A nanobody against an ArsR-family regulator

One glutamate, at the end of a helix, sat in the middle of this site, with a nonpolar patch beside it, an arginine on one flank and acidic residues on the other. The target was an ArsR-family transcriptional regulator from Nocardiopsis. Every structure and binding verdict here came from computation, and none was checked by experiment.

The target: MLTSEQRLSAIQRLGRALSDPTRCRLLLALLEGPDYPAGLADRLGLTRQNVSNHLACLRDCGLVHTHARGRQVSYELVDDSLAHALEDLLQVVWGTTQPHETLTPSGEQSRAV

The starting nanobody: QVQLQESGGGLVQAGGSLRLSCTTSGLTSRILVVSWFRQAPGEEREFVGAISALIDNIDYADSVKGRFTISRDNAKNTFYLQMNSLKTEDTAVYYCAAKVFSRSRGERWKDYWGQGTQVTVSS

Numbering runs sequentially along each chain, without an antibody scheme. That glutamate, target Glu32, met all three binding loops, CDR1 to CDR3. Each step made substitutions in the incumbent, the best nanobody so far.

We began with Arg30Asn/Ser52Tyr/Phe101His. Arg30 in CDR1 had formed a salt bridge with target Glu87, Ser52 in CDR2 had hydrogen-bonded to Glu32, and Phe101 in CDR3 had rested on Leu31, Ala83, His84 and Glu87. My read was a probable large loss in affinity. No reliable pose emerged; lost charge, crowding or reduced nonpolar contact could each have been responsible.

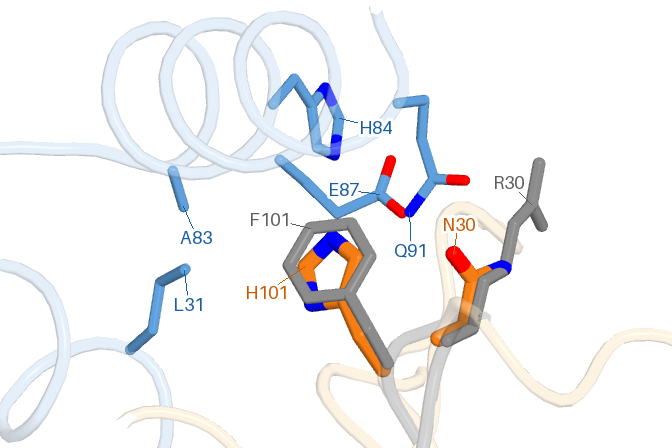
Phe101His and Arg30Asn on the earlier pose, near Leu31, His84 and Glu87, with old side chains gray, new ones orange and target residues blue. Throughout, dashed lines are the polar contacts of just the one model drawn; some don't hold up in repeat predictions, and the text doesn't count them.

Next came Ile55Asn/Arg108Tyr. Ile55 in CDR2 had lain against target Leu28, Ala29, Arg43 and Leu44, while Arg108 in CDR3 had paired with Asp80 and touched Ala83. Predicted affinity fell sharply. The binder could not be placed confidently, perhaps because an amide suited that greasy patch poorly and tyrosine offered Asp80 no charge.

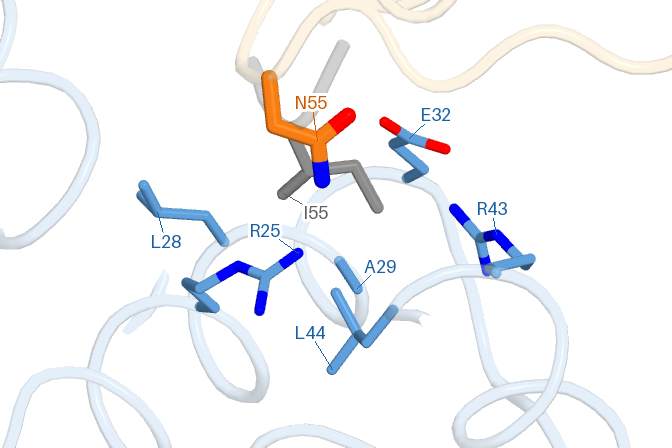
Ile55Asn on the earlier pose, near Leu28, Ala29, Arg43 and Leu44.

Leu54Met/Asn57Asp changed CDR2, where Leu54 had touched target Leu28, Leu31 and Leu90, and Asn57 had touched Arg43. The modelled interface was better than the incumbent's, and both substitutions stayed. Met54 lay on Leu28 and Glu32, and Asp57 formed a salt bridge with Arg43. That charge pair was a plausible reason, though methionine may have contributed.

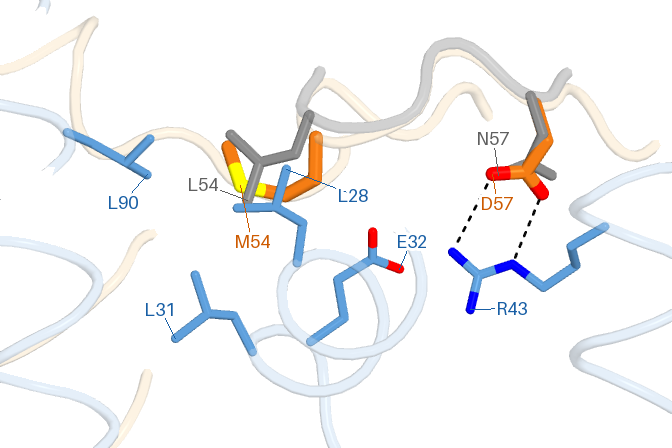
Leu54Met and Asn57Asp with Leu28, Glu32 and Arg43.

Ser52Leu/Ile55Phe replaced the serine bonded to target Glu32 and the isoleucine, by then against Arg25 and Arg43. The calculations suggested much poorer binding. No dependable pose was found. Leucine cannot hydrogen-bond through its side chain, and either larger residue may have crowded the interface.

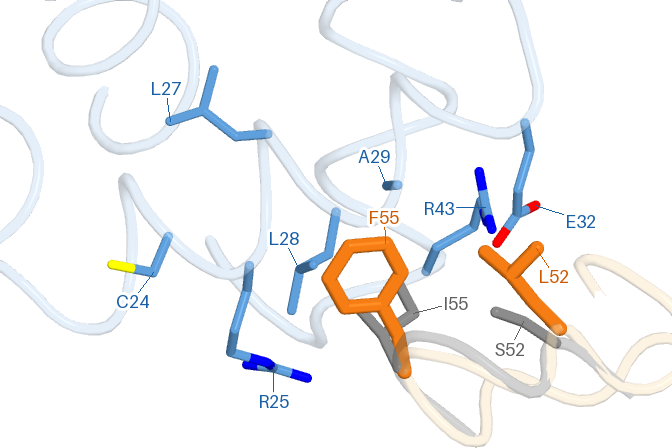
Ile55Phe and Ser52Leu on the earlier pose, near Arg25, Glu32 and Arg43.

Ser52Asn/Asp57Tyr/Arg103Ser altered the partners of target Glu32 and Arg43, plus a CDR3 arginine that had bonded to the His84 backbone and paired with Glu87 and Asp88. With these substitutions, the complex was expected to be far less stable. Its arrangement was uncertain, plausibly because salt bridges on both flanks had been removed.

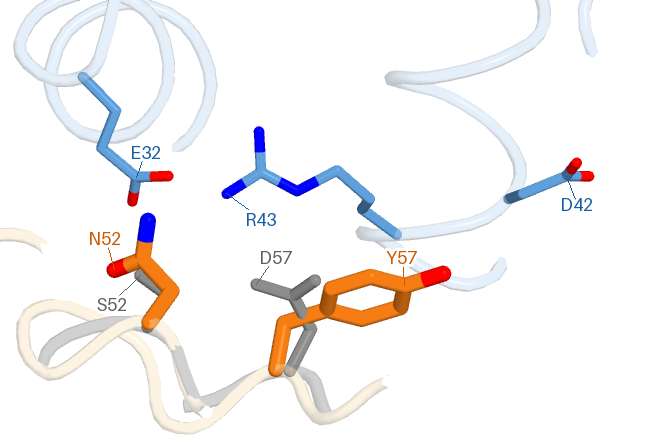
Ser52Asn and Asp57Tyr on the earlier pose, near Glu32, Asp42 and Arg43.

In Asp57Arg/Trp109Tyr, the aspartate had paired with target Arg43, and the CDR3 tryptophan had covered Glu32 and Gly33. This made the binder much less potent in the prediction. Arg57 paired with Asp42 instead, and Tyr109 bonded to the Leu31 and Gly33 backbone. Those contacts did not explain the loss, although repulsion from Arg43 might.

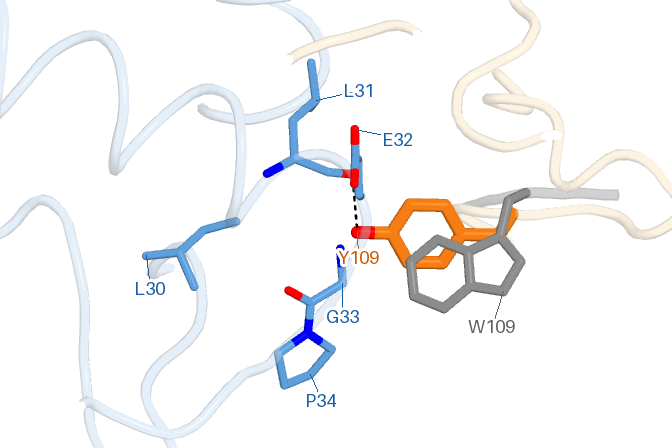
Trp109Tyr with Leu31, Glu32 and Gly33.

Ser52Thr/Arg103Val exchanged the serine at target Glu32 and the arginine at His84, Glu87 and Asp88. I read this as a likely steep drop in affinity. No convincing pose appeared. Threonine kept a hydroxyl but added bulk, while valine could neither reach nor complement the acids.

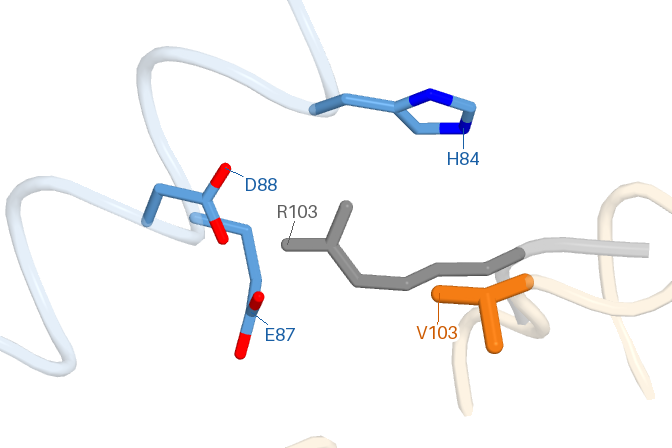
Arg103Val on the earlier pose, near His84, Glu87 and Asp88.

Then came Ser29Asn/Arg30Lys/Asp111Tyr. Ser29 in CDR1 had hydrogen-bonded to target Gln91, Arg30 had paired with Glu87, and Asp111 in CDR3 had no steady contact. Computed affinity improved, and all three were carried forward. The pose shifted, Asn29 met Trp94, Lys30 kept the salt bridge, and Tyr111 remained without a steady partner. No substitution could be credited individually.

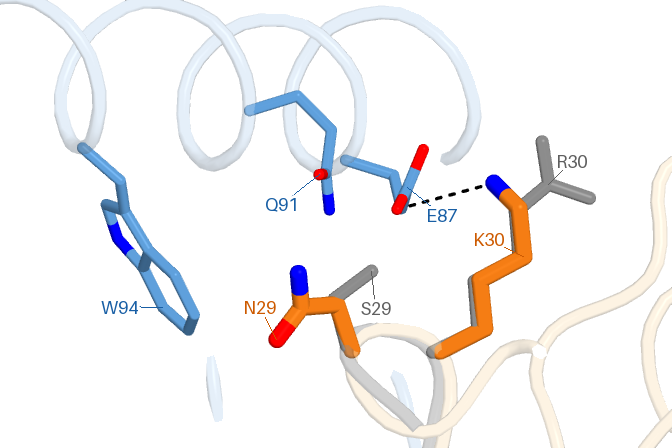
Ser29Asn and Arg30Lys with Glu87, Gln91 and Trp94.

Met54Leu/Asp57Asn restored the starting residues where methionine had touched target Leu28 and Glu32 and aspartate had paired with Arg43. The predicted interface was worse than the incumbent's. In a shifted pose, Leu54 touched Leu28 and Leu90, and Asn57 hydrogen-bonded to Arg43. A neutral bond may have been a weaker replacement for the charge pair.

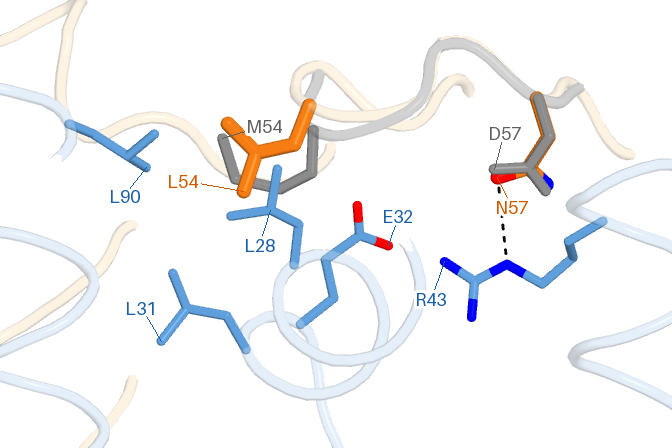
Met54Leu and Asp57Asn with Leu28, Arg43 and Leu90.

Asn29Asp/Asp57Tyr/Ser102His changed residues that had met target Trp94, paired with Arg43 and, from CDR3, grazed His84. Modelling pointed to far poorer binding. The binder moved: Asp29 only brushed Glu87 and Gln91, Tyr57 touched Arg43 and bonded to Asp42, and His102 still grazed His84. The salt bridges from Asp57 to Arg43 and Arg103 to Glu87 vanished, which probably hurt.

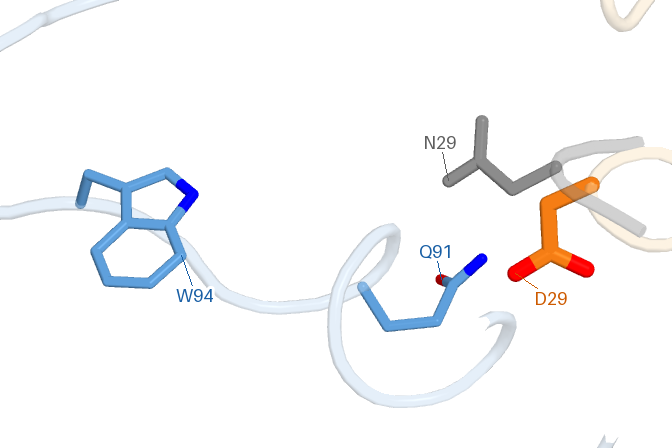
Asn29Asp with Gln91 and Trp94.

Leu32Asn/Asp57Ser/Trp109His replaced a CDR1 leucine lying on target Leu31 and Glu32, the partner of Arg43, and the tryptophan, which covered Glu32 and Gly33 and bonded to the Leu31 backbone. The resulting complex was predicted to be much less stable. No pose was trustworthy, perhaps because nonpolar cover and a charge pair went together.

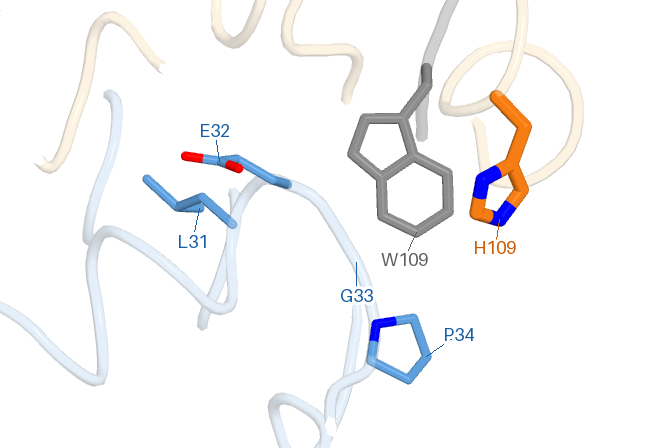
Trp109His on the earlier pose, near Leu31, Glu32 and Gly33.

Before Val33Thr/Asp57Asn/Ser102Ala, the CDR1 valine had touched target Glu32, the aspartate had paired with Arg43, and the serine had skimmed His84. The substitutions left a far weaker binder in the model. The pose shifted, Thr33 and Asn57 hydrogen-bonded to Glu32 and Arg43 respectively, and Ala102 still skimmed His84. Those bonds apparently failed to offset losing the salt bridge and Arg103's bond to His84.

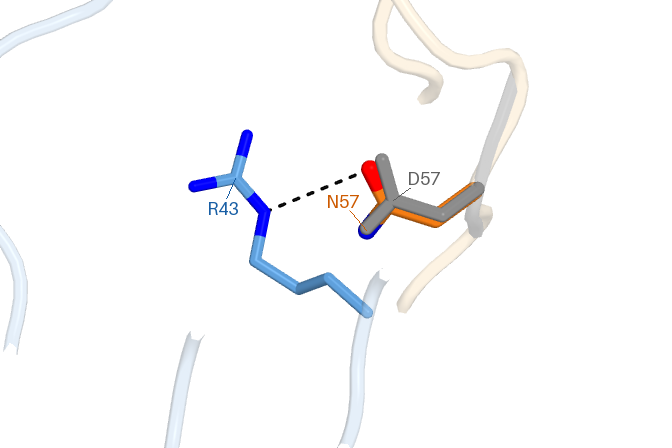
Asp57Asn with Arg43.

Lys30Arg/Asp57Trp changed the salt-bridge partners of target Glu87 and Arg43. My reading was a probable loss in affinity. With the binder repositioned, Arg30 hardly reached Glu87, and Trp57 simply leaned on Arg43. Losing either bridge could have accounted for it.

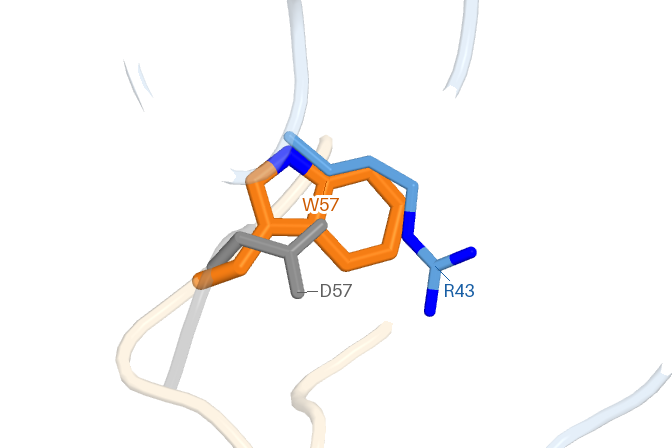
Asp57Trp with Arg43.

Ala53Leu/Asp56Tyr changed CDR2 residues without steady target contacts. Predicted affinity rose, and both joined the incumbent. Neither new side chain made steady contact either, but the pose shifted: Asn29 bonded to target Gln91, Met54 reached Leu90, and Ile55 reached Ala29. The benefit was presumably indirect, through how the loop sat.

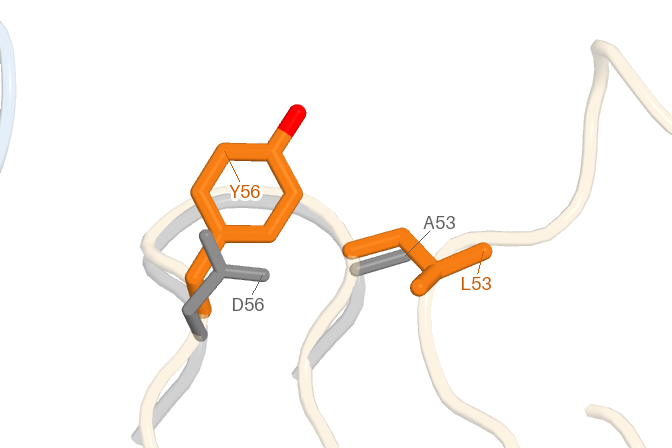
Ala53Leu and Asp56Tyr, with no target residue close enough to draw.

Ser52Asn/Asp57Phe replaced the hydroxyl bonded to target Glu32 and the carboxylate paired with Arg43. The computed interface fell far below the incumbent's. No credible pose resulted; asparagine may have been too large, and phenylalanine supplied no charge.

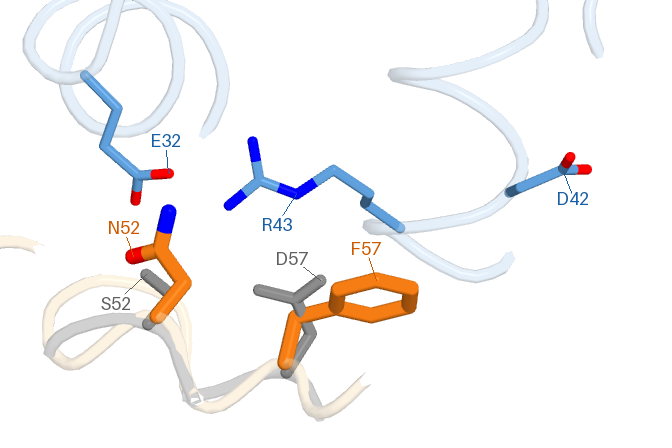
Ser52Asn and Asp57Phe on the earlier pose, near Glu32, Asp42 and Arg43.

Leu32Phe/Arg103Gly changed the leucine on target Leu31 and Glu32 and the arginine at His84, Glu87 and Asp88. The prediction indicated much poorer binding. Phe32 kept the leucine's contacts, though Phe101 left Leu31, and Gly103 retained only a backbone bond to His84. The missing salt bridges were the likeliest cause.

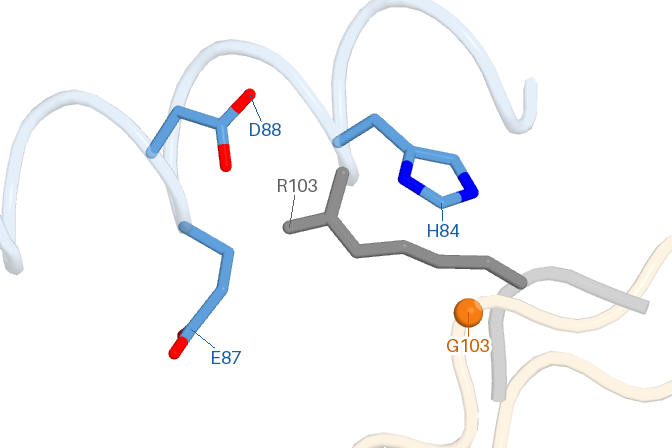
Arg103Gly with His84, Glu87 and Asp88.

The best design overall carried Ser29Asn/Arg30Lys/Ala53Leu/Leu54Met/Asp56Tyr/Asn57Asp/Asp111Tyr. It was predicted to bind far better than the start, with a confidently modelled interface.

Its sequence: QVQLQESGGGLVQAGGSLRLSCTTSGLTNKILVVSWFRQAPGEEREFVGAISLMIYDIDYADSVKGRFTISRDNAKNTFYLQMNSLKTEDTAVYYCAAKVFSRSRGERWKYYWGQGTQVTVSS

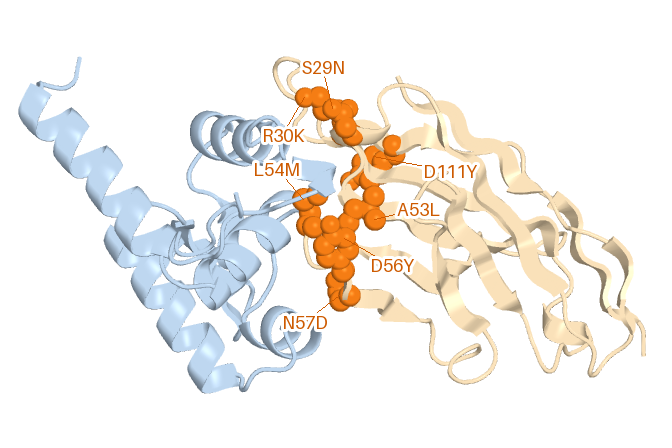
The final complex, with the target pale blue, the binder pale orange and side chains that differ from the start as orange spheres.

So what did this target want? Substitutions always came in groups, so each preference was an inference. Around target Glu32, the predictions favored the binder's small hydroxyl at Ser52, nonpolar cover from Leu32, Val33 and Trp109, and Lys99 bonding to the backbone. They favored hydrophobic Met54 and Ile55 over target Leu28, Ala29 and Leu90, aromatic Phe101 between Leu31 and His84, and polar Asn29 facing Gln91. On the flanks they favored complementary charge: binder Asp57 against Arg43, and Lys30, Arg103 and Arg108 against Glu87, Asp88 and Asp80. They disfavored designs that enlarged Ser52, made the nonpolar contacts polar, or gave up those salt bridges, even when new hydrogen bonds appeared.